# Side-chain substitutions in an antibody against an HPt domain-containing protein

## The starting design

The starting design is an antibody Fv docked against helices and adjoining loops of an HPt domain-containing protein from Gammaproteobacteria. Every structure and binding outcome here is a computed prediction, with no measured affinity behind it.

Target: MYDIPVDLDLGMLQGLKDLLGEKFVELVKTYNSDSMRRIELMRDALQVSDFDTIKHEAHGLKGSSRNVGANSLAALCGDMEIKGKEQDTANMEQLFSAIEQQFAAISAQLRKLIA

Starting design: VH: QVQLQQSGPGLVKPSGTLSLTCAVSGASISSPYIWSWVRQSPGRGLEWIGGINTKGITRYSPSLKSRVTMSVDQPKNQFSLHLTSVTAADTAVYYCARRERYTIYWGQGTLVTVSS VL: DIQLTQSPSSLSVSVGDRVTITCRASQAIYYSLAWYQQKPGKAPKLLLYARRNLQSGVPSRFSGSGSGTDFTLTISSLQPEDFATYYCQHHFFASFFGGGTKVEIK

The predicted pose of the binder on its target:
């Protein structure tokens, strides 16, 4: 259902690397740490049905994921944002698990690009 | 190291209110964790009562929802449980708890007996 | 709300036996299914989380399996320290425990 292929735009990332030079490493590290923090906030919010926090953090992760070319993760975060806005709990556990798995895969690829 | 220290009366009269407090040390209650109460009795095993986050948003077990309230006291670094209209069925060991991802920090447990 | 039904409620077994405990959920669980071990007078101890991941320090004779509504805890060869009560737990929107399975010496 939410088991979609990872879609990381390597062309966009190469363009960012060319533009930012050494600051590209900072972009990746900041993206990874901020994304992990947002995922943790969503996990805790789900346990008490804090839908405003779910919506807010999913929205933020959607935007930052688009900015690094993580299109598949951004799409899943868009779905989670809508569920938060509408207070729709259907398949939220499955969607959240997909978000975590996508981030782990994308984070690993991004770390290789700055090694 | 996170430690949870429980306090409150161990004896409550029928139709009364059970009130317990959990003091947190080694971590801030304002951390983005879920602060929980769980109870255990011979007839019911482990039973989750409810959870509360730092914003005061609560979720309660459906079977207890009409009788339970929880609160957070950020200045005292504590969270509390109130269960009203108790009966003998509410006699149990009550635990406060914090979930940190997959690690649970448990309080020491408080036996609360509902008896005349 | 998800209800968890454990079976059996108790087992009489011998050291070395393969032990299987089941947990059935009233709705599908995709991720947040945990297993706990509890000995008398002690708080529960986490064994497995997220369906099948072993908690640090838990022996490899413990394993978890299943998906959807049906989940299993397996102890491949029971040891003397494994006589205890075992609980499944779903932990996503709220926390719900199964009724427990007492594993006793035969």
């Amino acid at each position: 259902m939410y088991d979609i292929p990872v879609d990381l735009d390597l062309g966009m990332l190469q363009g960012l690397k060319d533009l930012l030079g050494e600051k590209f490493v900072e972009l990746v590290k900041t993206y990874n740490s901020d994304s992990m923090r947002r995922i943790e906030l969503m996990r805790d919010a789900l346990q008490v049905s804090d839908f405003d926090t779910i919506k807010h953090e999913a929205h933020g992760l959607k935007g930052s994921s688009r900015n690094v070319g993580a299109n598949s993760l951004a799409a899943l975060c868009g779905d989670m944002e809508i569920k938060g806005k509408e207070q729709d709990t259907a398949n939220m556990e499955q969607l959240f698990s997909a978000i975590e798995q996508q981030f782990a895969a994308i984070s690993a690829q991004l770390r290789k690009l700055i090694a | 190291q996170v430690q949870l220290q429980q306090s409150g009366p161990g004896l409550v009269k029928p139709s009364g209110t059970l009130s317990l407090t959990c003091a947190v040390s080694g971590a801030s209650i304002s951390s983005p964790y879920i602060w929980s109460w769980v109870r255990q009795s011979p007839g019911r095993g482990l039973e989750w009562i409810g959870g509360i986050n730092t914003k005061g948003i609560t979720r309660y077990s459906p079977s207890l929802k009409s009788r339970v309230t929880m609160s957070v006291d950020q200045p005292k670094n504590q969270f509390s449980l109130h269960l009203t209209s108790v009966t003998a069925a509410d006699t149990a060991v009550y635990y406060c708890a914090r979930r940190e991802r997959y690690t649970i920090y448990w309080g020491q447990g408080t036996l609360v007996t509902v008896s005349s | 709300d998800i209800q968890l039904t454990q079976s059996p409620s108790s087992l009489s077994v011998s050291v070395g036996d393969r032990v299987t405990i089941t947990c059935r959920a009233s709705q599908a669980i995709y991720y947040s299914l945990a297993w706990y071990q509890q000995k008398p007078g002690k708080a529960p101890k986490l064994l497995l989380y997220a369906r099948r991941n072993l908690q640090s320090g838990v022996p490899s004779r413990f394993s978890g399996s299943g998906s959807g509504t049906d989940f299993t805890l397996t102890i491949s060869s029971l040891q003397p320290e494994d006589f205890a009560t075992y609980y499944c737990q779903h932990h996503f929107f709220a926390s719900f425990f199964g009724g427990g399975t007492k594993v006793e010496i035969k």

Numbering runs sequentially along each chain rather than following an antibody scheme, and antibody residues are marked heavy or light. The heavy chain covers the target from Glu40 to Thr53, a stretch that mixes acidic residues with the nonpolar Leu41 and Val48. Light Phe92 and Phe93 rest on target Leu46 and Met92, while CDR-L1 gathers around target Glu93.

Each trial makes one substitution in the working design, the best so far, and is compared with it.

## Trial 1: light His91→Thr

Light His91, in CDR-L3, only grazes target Gln47. With threonine here, the binder is predicted to grip about as tightly as the working design. Threonine also just brushes Gln47, so the position probably contributes little. Histidine stays.

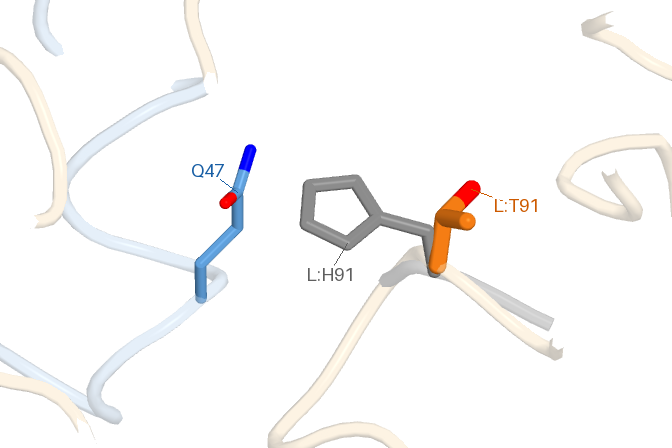
Light His91→Thr beside target Gln47, with the old side chain gray, the new one orange and target residues blue, as in all the close-ups. Throughout, dashed lines are the polar contacts of just the one model drawn; some don't hold up in repeat predictions, and the text doesn't count them.

## Trial 2: heavy Arg101→Lys

Heavy Arg101, in CDR-H3, packs against target Glu40 and forms a salt bridge with it, but lies near the like-charged target Arg43. I read the prediction for lysine as a non-event for binding. Lysine keeps the packing and sheds both the bridge and the close like charge, effects that may cancel. Arginine stays.

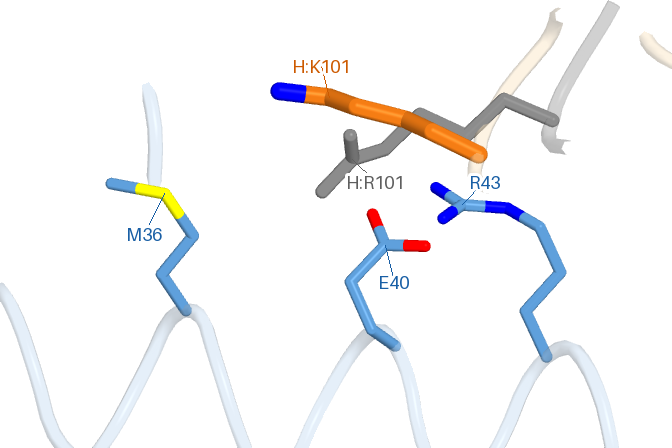
Heavy Arg101→Lys with target Met36, Glu40 and Arg43.

## Trial 3: heavy Ile34→Trp

Heavy Ile34, in CDR-H1, sits against target Asp44, Gln47 and Val48. Given tryptophan, the variant is expected to fall short of the working design. No reliable pose emerges, though the large indole may simply overfill this space. The substitution is dropped.

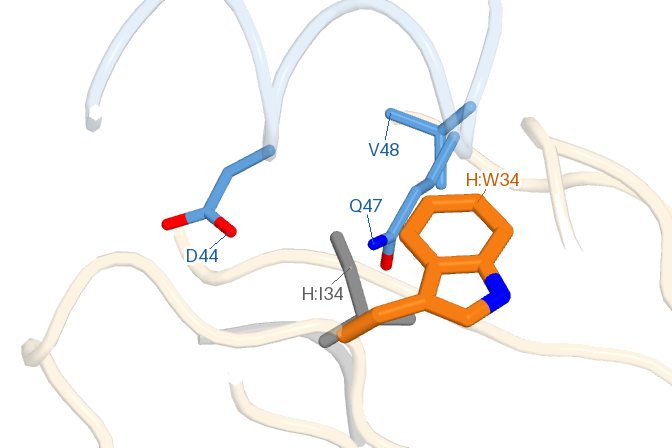
Heavy Ile34→Trp, laid onto the earlier design's pose, with target Asp44, Gln47 and Val48.

## Trial 4: light Tyr30→Leu

Light Tyr30, in CDR-L1, packs against target Glu93 and Gln94 and makes a backbone hydrogen bond to Glu93. For leucine, the predicted verdict is unfavorable. The pose is uncertain, so we cannot trace the loss to a contact. Tyrosine stays.

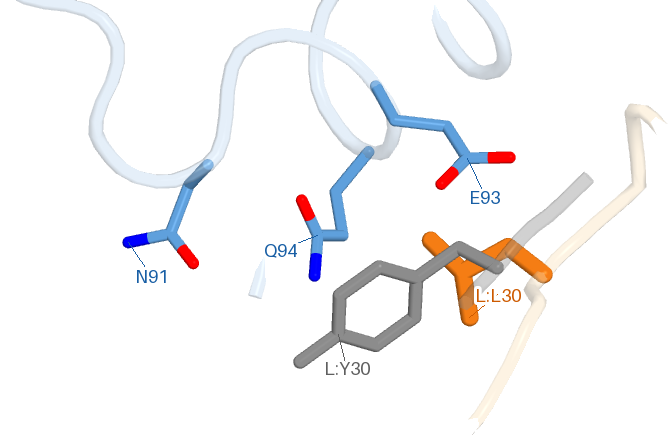
Light Tyr30→Leu with target Asn91, Glu93 and Gln94.

## Trial 5: light Tyr30→Gly

This substitution removes the side chain that lies against target Glu93 and Gln94. The modelled complex is about equally stable, although its pose is again uncertain. The tie suggests that the ring is dispensable, and that lost bulk does not explain the leucine result. The working design is unchanged.

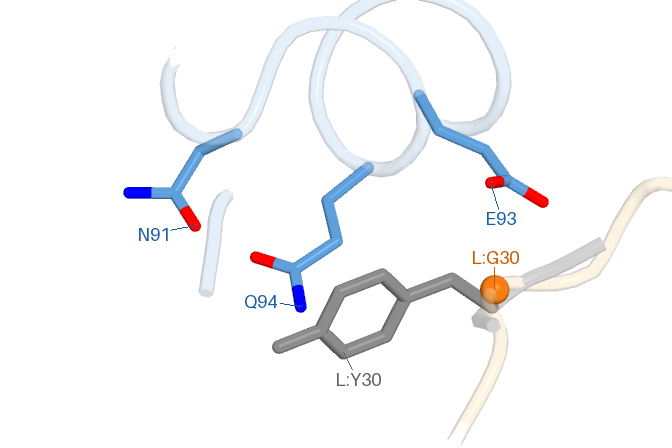
Light Tyr30→Gly with target Asn91, Glu93 and Gln94.

## Trial 6: light Tyr31→Trp

Light Tyr31 packs against target Glu93 and Ser97, and hydrogen-bonds to Glu100 and, through a backbone contact, to Glu93. Once tryptophan replaces it, the binder is predicted to grip more loosely. There is no dependable pose, but a larger, more hydrophobic ring may suit this polar patch poorly. Tyrosine stays.

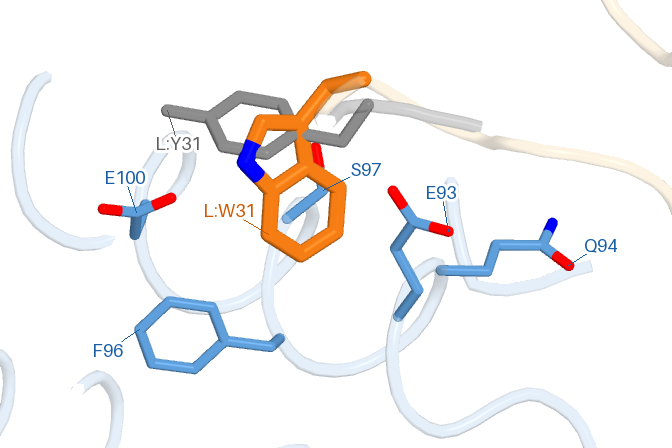
Light Tyr31→Trp, laid onto the earlier design's pose, with target Glu93, Gln94, Phe96, Ser97 and Glu100.

## Trial 7: heavy Ile34→Leu

Leucine has the volume of the isoleucine that touches target Asp44, Gln47 and Val48, but branches one carbon farther out. As I see it, the prediction is a large gain for binding.

Leucine keeps all three contacts and adds a backbone hydrogen bond to Asp44. Heavy Tyr33 now reaches target Leu41 and heavy Arg98 forms a salt bridge with Asp44, while heavy Asn53 leaves Val48. Moving the branch probably lets the loop settle better against the helix, without tryptophan's bulk. This becomes the working design.

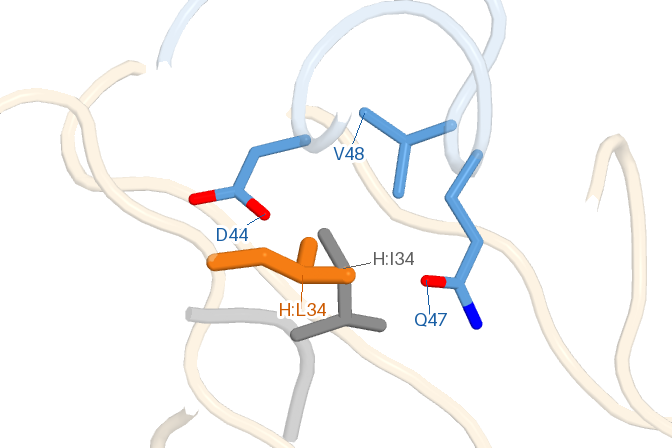
Heavy Ile34→Leu with target Asp44, Gln47 and Val48.

## Trial 8: light Tyr31→Phe

In the current model, light Tyr31 packs against target Glu93 and Ser97 and retains its backbone hydrogen bond to Glu93. Given phenylalanine, the variant is expected to fall far short of the working design. Its pose is unresolved. Only a hydroxyl is removed, which hints that a wholly nonpolar ring is unwelcome here. The substitution is dropped.

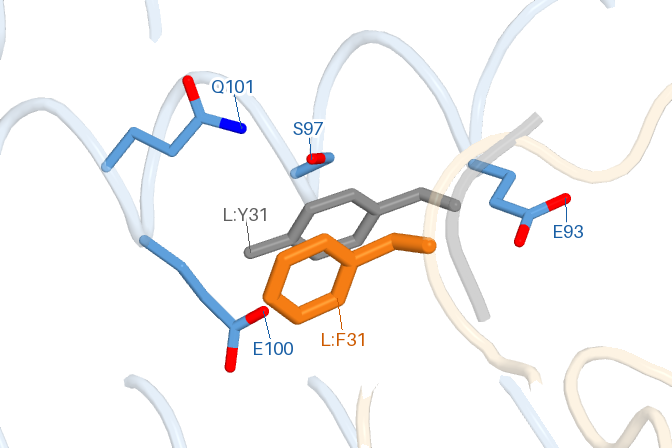
Light Tyr31→Phe with target Glu93, Ser97, Glu100 and Gln101.

## Trial 9: heavy Tyr102→Asp

Heavy Tyr102, in CDR-H3, rests on target Arg43 and hydrogen-bonds to both Arg43 and Glu100. For aspartate, the computed verdict is unfavorable.

Aspartate makes no lasting target contact. Light Ser32 also loses a hydrogen bond to target Glu93, although heavy Arg59 and light Tyr31 gain some packing. Aspartate is probably too short to replace tyrosine's contacts, and the nearby glutamates may repel it. Tyrosine stays.

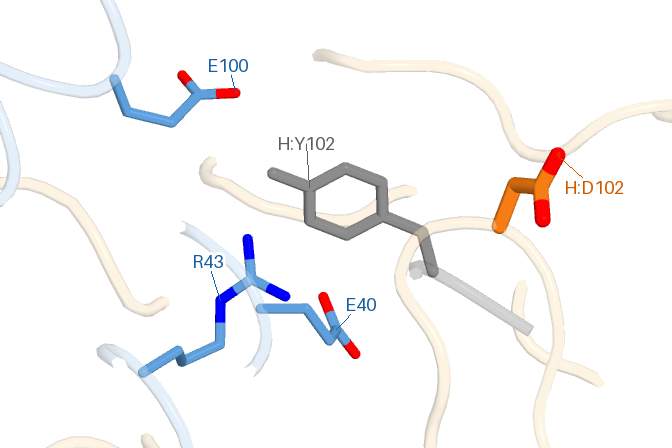
Heavy Tyr102→Asp with target Glu40, Arg43 and Glu100.

## Trial 10: light Tyr30→Arg

Light Tyr30 now lies against target Glu93, Gln94 and Ser97. Following the substitution to arginine, the complex is predicted to be much less stable.

Arginine touches only Gln94, forming no salt bridge, and light Tyr31 loses its packing on Glu93. Since glycine was tolerated earlier, an ill-fitting side chain may cost more here than an absent one. Tyrosine stays.

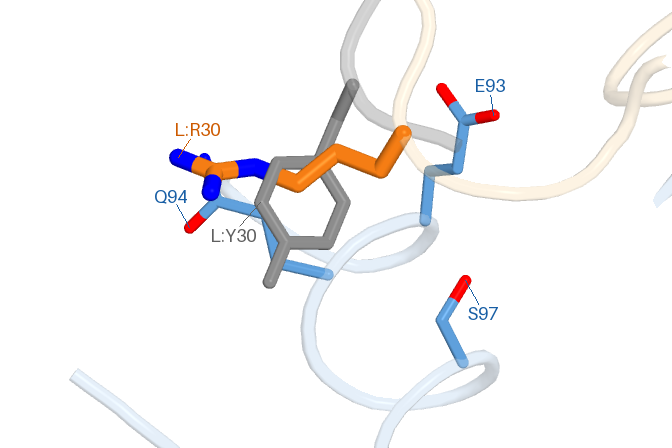
Light Tyr30→Arg with target Glu93, Gln94 and Ser97.

## Trial 11: heavy Ile57→Tyr

Heavy Ile57, in CDR-H2, contacts target Val48 and Asp50. Once tyrosine is in place, the binder is predicted to grip more tightly.

The ring spans Val48, Ser49 and Asp50. Heavy Lys55 gains a salt bridge with target Asp52, while heavy Leu34 slips off Val48. A broad ring with a polar tip plausibly suits this partly polar turn of the target. The substitution is carried forward.

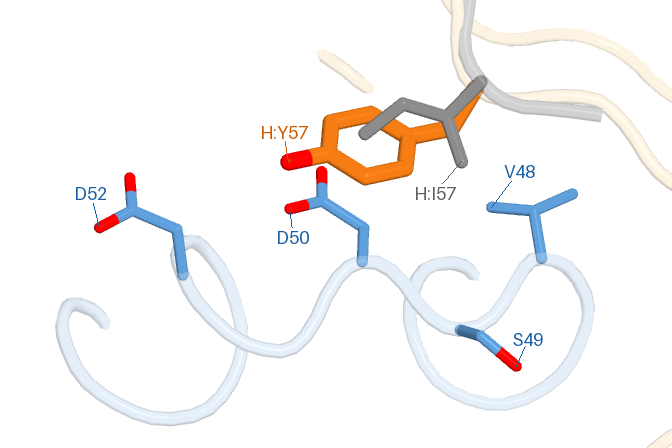
Heavy Ile57→Tyr with target Val48, Ser49, Asp50 and Asp52.

## Trial 12: heavy Pro32→Val

Heavy Pro32, in CDR-H1, packs against target Leu41. I read the prediction for valine as a large loss for binding.

Valine finds no stable contact. The salt bridges from heavy Lys55 to target Asp52 and heavy Arg98 to target Asp44 disappear, as does light Tyr31's packing on target Glu93. Such widespread changes suggest that proline's rigid backbone helps seat the whole antibody. Proline stays.

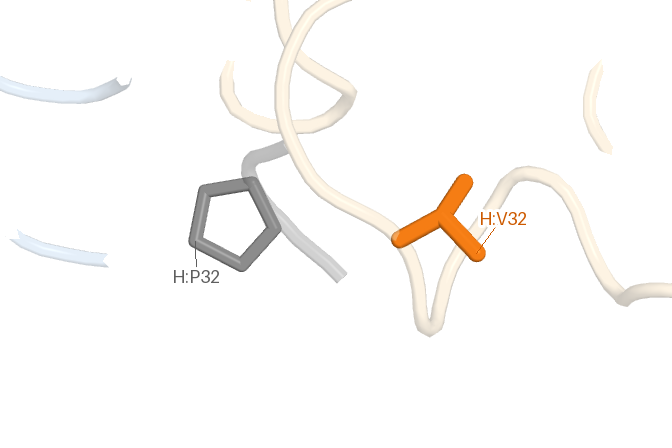
Heavy Pro32→Val, with the old binder laid onto the new pose and no target residue close enough to draw.

## Trial 13: light Ile29→Leu

Light Ile29, in CDR-L1, scarcely reaches target Glu93. Given leucine, the variant is expected to roughly equal the working design. Leucine has no consistent target contact; heavy Arg59 gains packing on target Gln47 and light Tyr30 loses it on target Ser97. The position seems peripheral, and isoleucine stays.

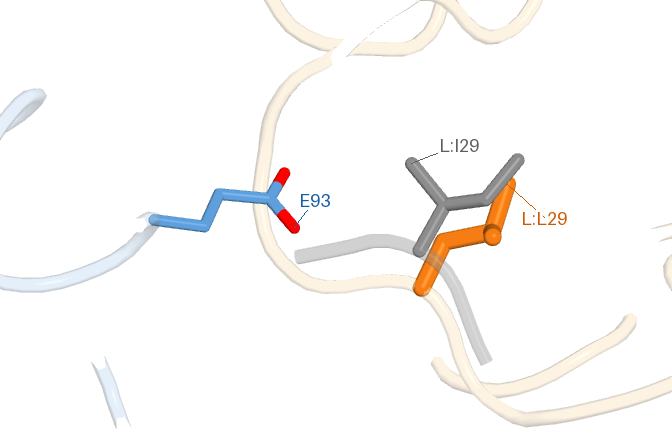
Light Ile29→Leu with target Glu93.

## Trial 14: light Tyr31→Lys

Light Tyr31 here packs against target Glu93 and Ser97, with a hydrogen bond to Glu100 and a backbone one to Glu93. For lysine, the predicted verdict is favorable.

Lysine keeps only the backbone bond. Light Ala94 gains a backbone hydrogen bond to target Gln47, but light Tyr30 leaves Ser97 and heavy Arg101 lies close to target Arg43 again. These contacts do not readily explain the gain. A flexible, positive side chain may suit the acidic surroundings better than the rings do, although no salt bridge appears. Lysine is carried forward.

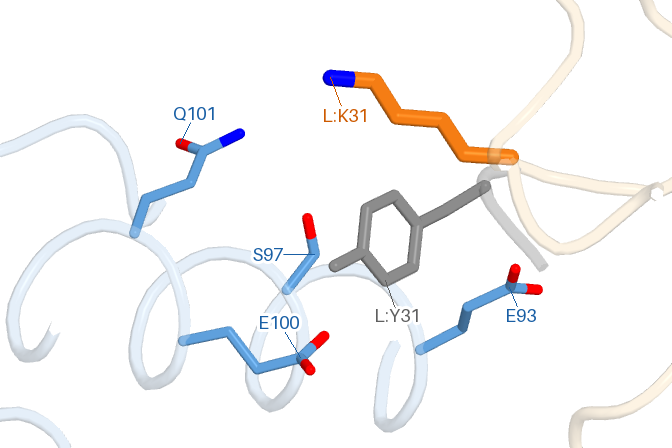
Light Tyr31→Lys with target Glu93, Ser97, Glu100 and Gln101.

## Trial 15: heavy Lys55→Tyr

Heavy Lys55, in CDR-H2, lies against target Asp50, forms salt bridges with Asp50 and Asp52, and hydrogen-bonds to Thr53. Following the substitution to tyrosine, the modelled complex is much less stable. No trustworthy pose results, but removing the charge that pairs with both aspartates is a likely cause. Lysine stays.

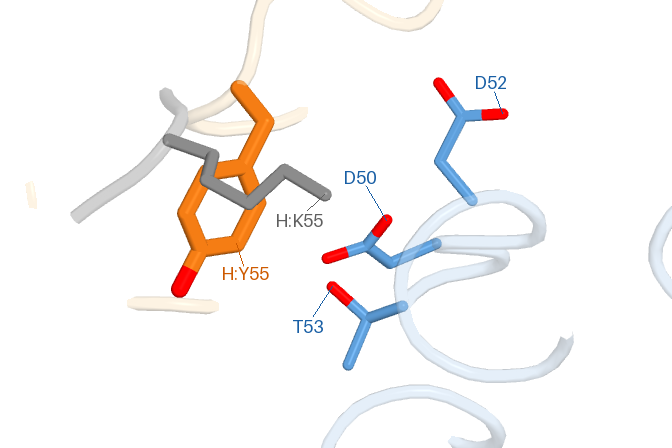
Heavy Lys55→Tyr with target Asp50, Asp52 and Thr53.

## Trial 16: light Ser32→Asn

Light Ser32 holds target Glu93 through both backbone and side-chain hydrogen bonds. With asparagine, the binder is predicted to grip far more loosely.

Asparagine packs against Glu93 and still hydrogen-bonds to it, but the backbone bond is gone. Light Tyr30 regains target Ser97, while heavy Tyr33, Lys55 and Arg101 each lose a contact. The larger side chain probably pushes the antibody out of position. Serine stays.

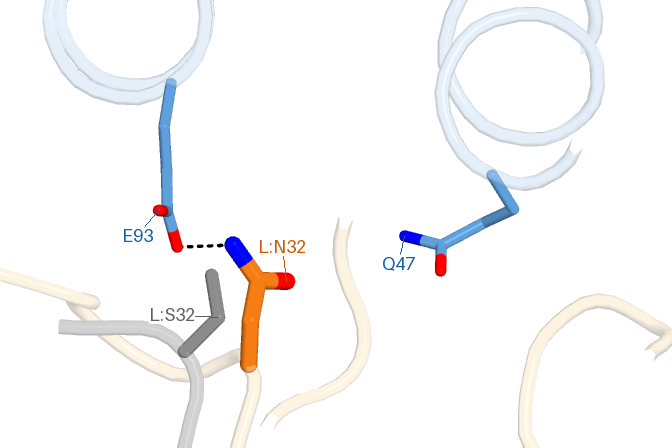
Light Ser32→Asn with target Gln47 and Glu93.

## The final design

The best design overall combines heavy Ile34→Leu, heavy Ile57→Tyr and light Tyr31→Lys. It is predicted to bind far better than the start, and its interface is modelled with confidence.

Final design: VH: QVQLQQSGPGLVKPSGTLSLTCAVSGASISSPYLWSWVRQSPGRGLEWIGGINTKGYTRYSPSLKSRVTMSVDQPKNQFSLHLTSVTAADTAVYYCARRERYTIYWGQGTLVTVSS VL: DIQLTQSPSSLSVSVGDRVTITCRASQAIYKSLAWYQQKPGKAPKLLLYARRNLQSGVPSRFSGSGSGTDFTLTISSLQPEDFATYYCQHHFFASFFGGGTKVEIK

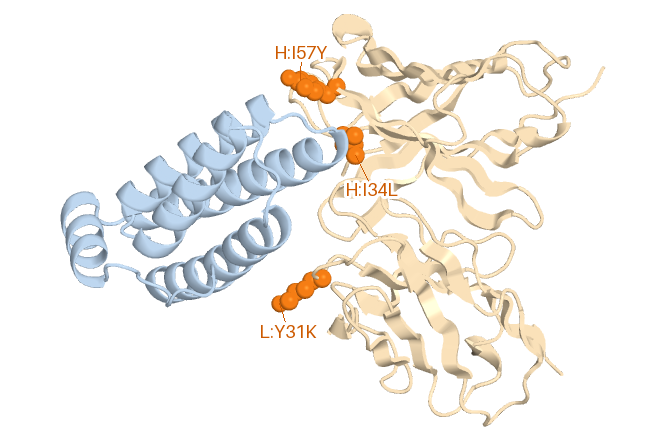
The whole final complex, with the target pale blue, the binder pale orange and the side chains that differ from the start as orange spheres.

## What this target wants

The predictions favor positive side chains facing the target's aspartates: heavy Lys55 at Asp50 and Asp52, and heavy Arg98 at Asp44. Along the target helix carrying Leu41 and Gln47, they favor rigid proline at heavy 32 and medium-sized leucine at heavy 34. Tyrosine is preferred at heavy 57, over target Val48 and Asp50, and at heavy 102.

Around target Glu93, the models favor small, hydrogen-bonding serine at light 32 and lysine at light 31. Light Phe92 and Phe93 cover the hydrophobic patch at target Leu46 and Met92, and CDR-L3 hydrogen-bonds to target Gln47, though these contacts are not tested directly.

The predictions argue against tryptophan at heavy 34, tryptophan or phenylalanine at light 31, leucine or arginine at light 30, asparagine at light 32 and aspartate at heavy 102. They also discourage giving up the proline at heavy 32 or the charge at heavy 55.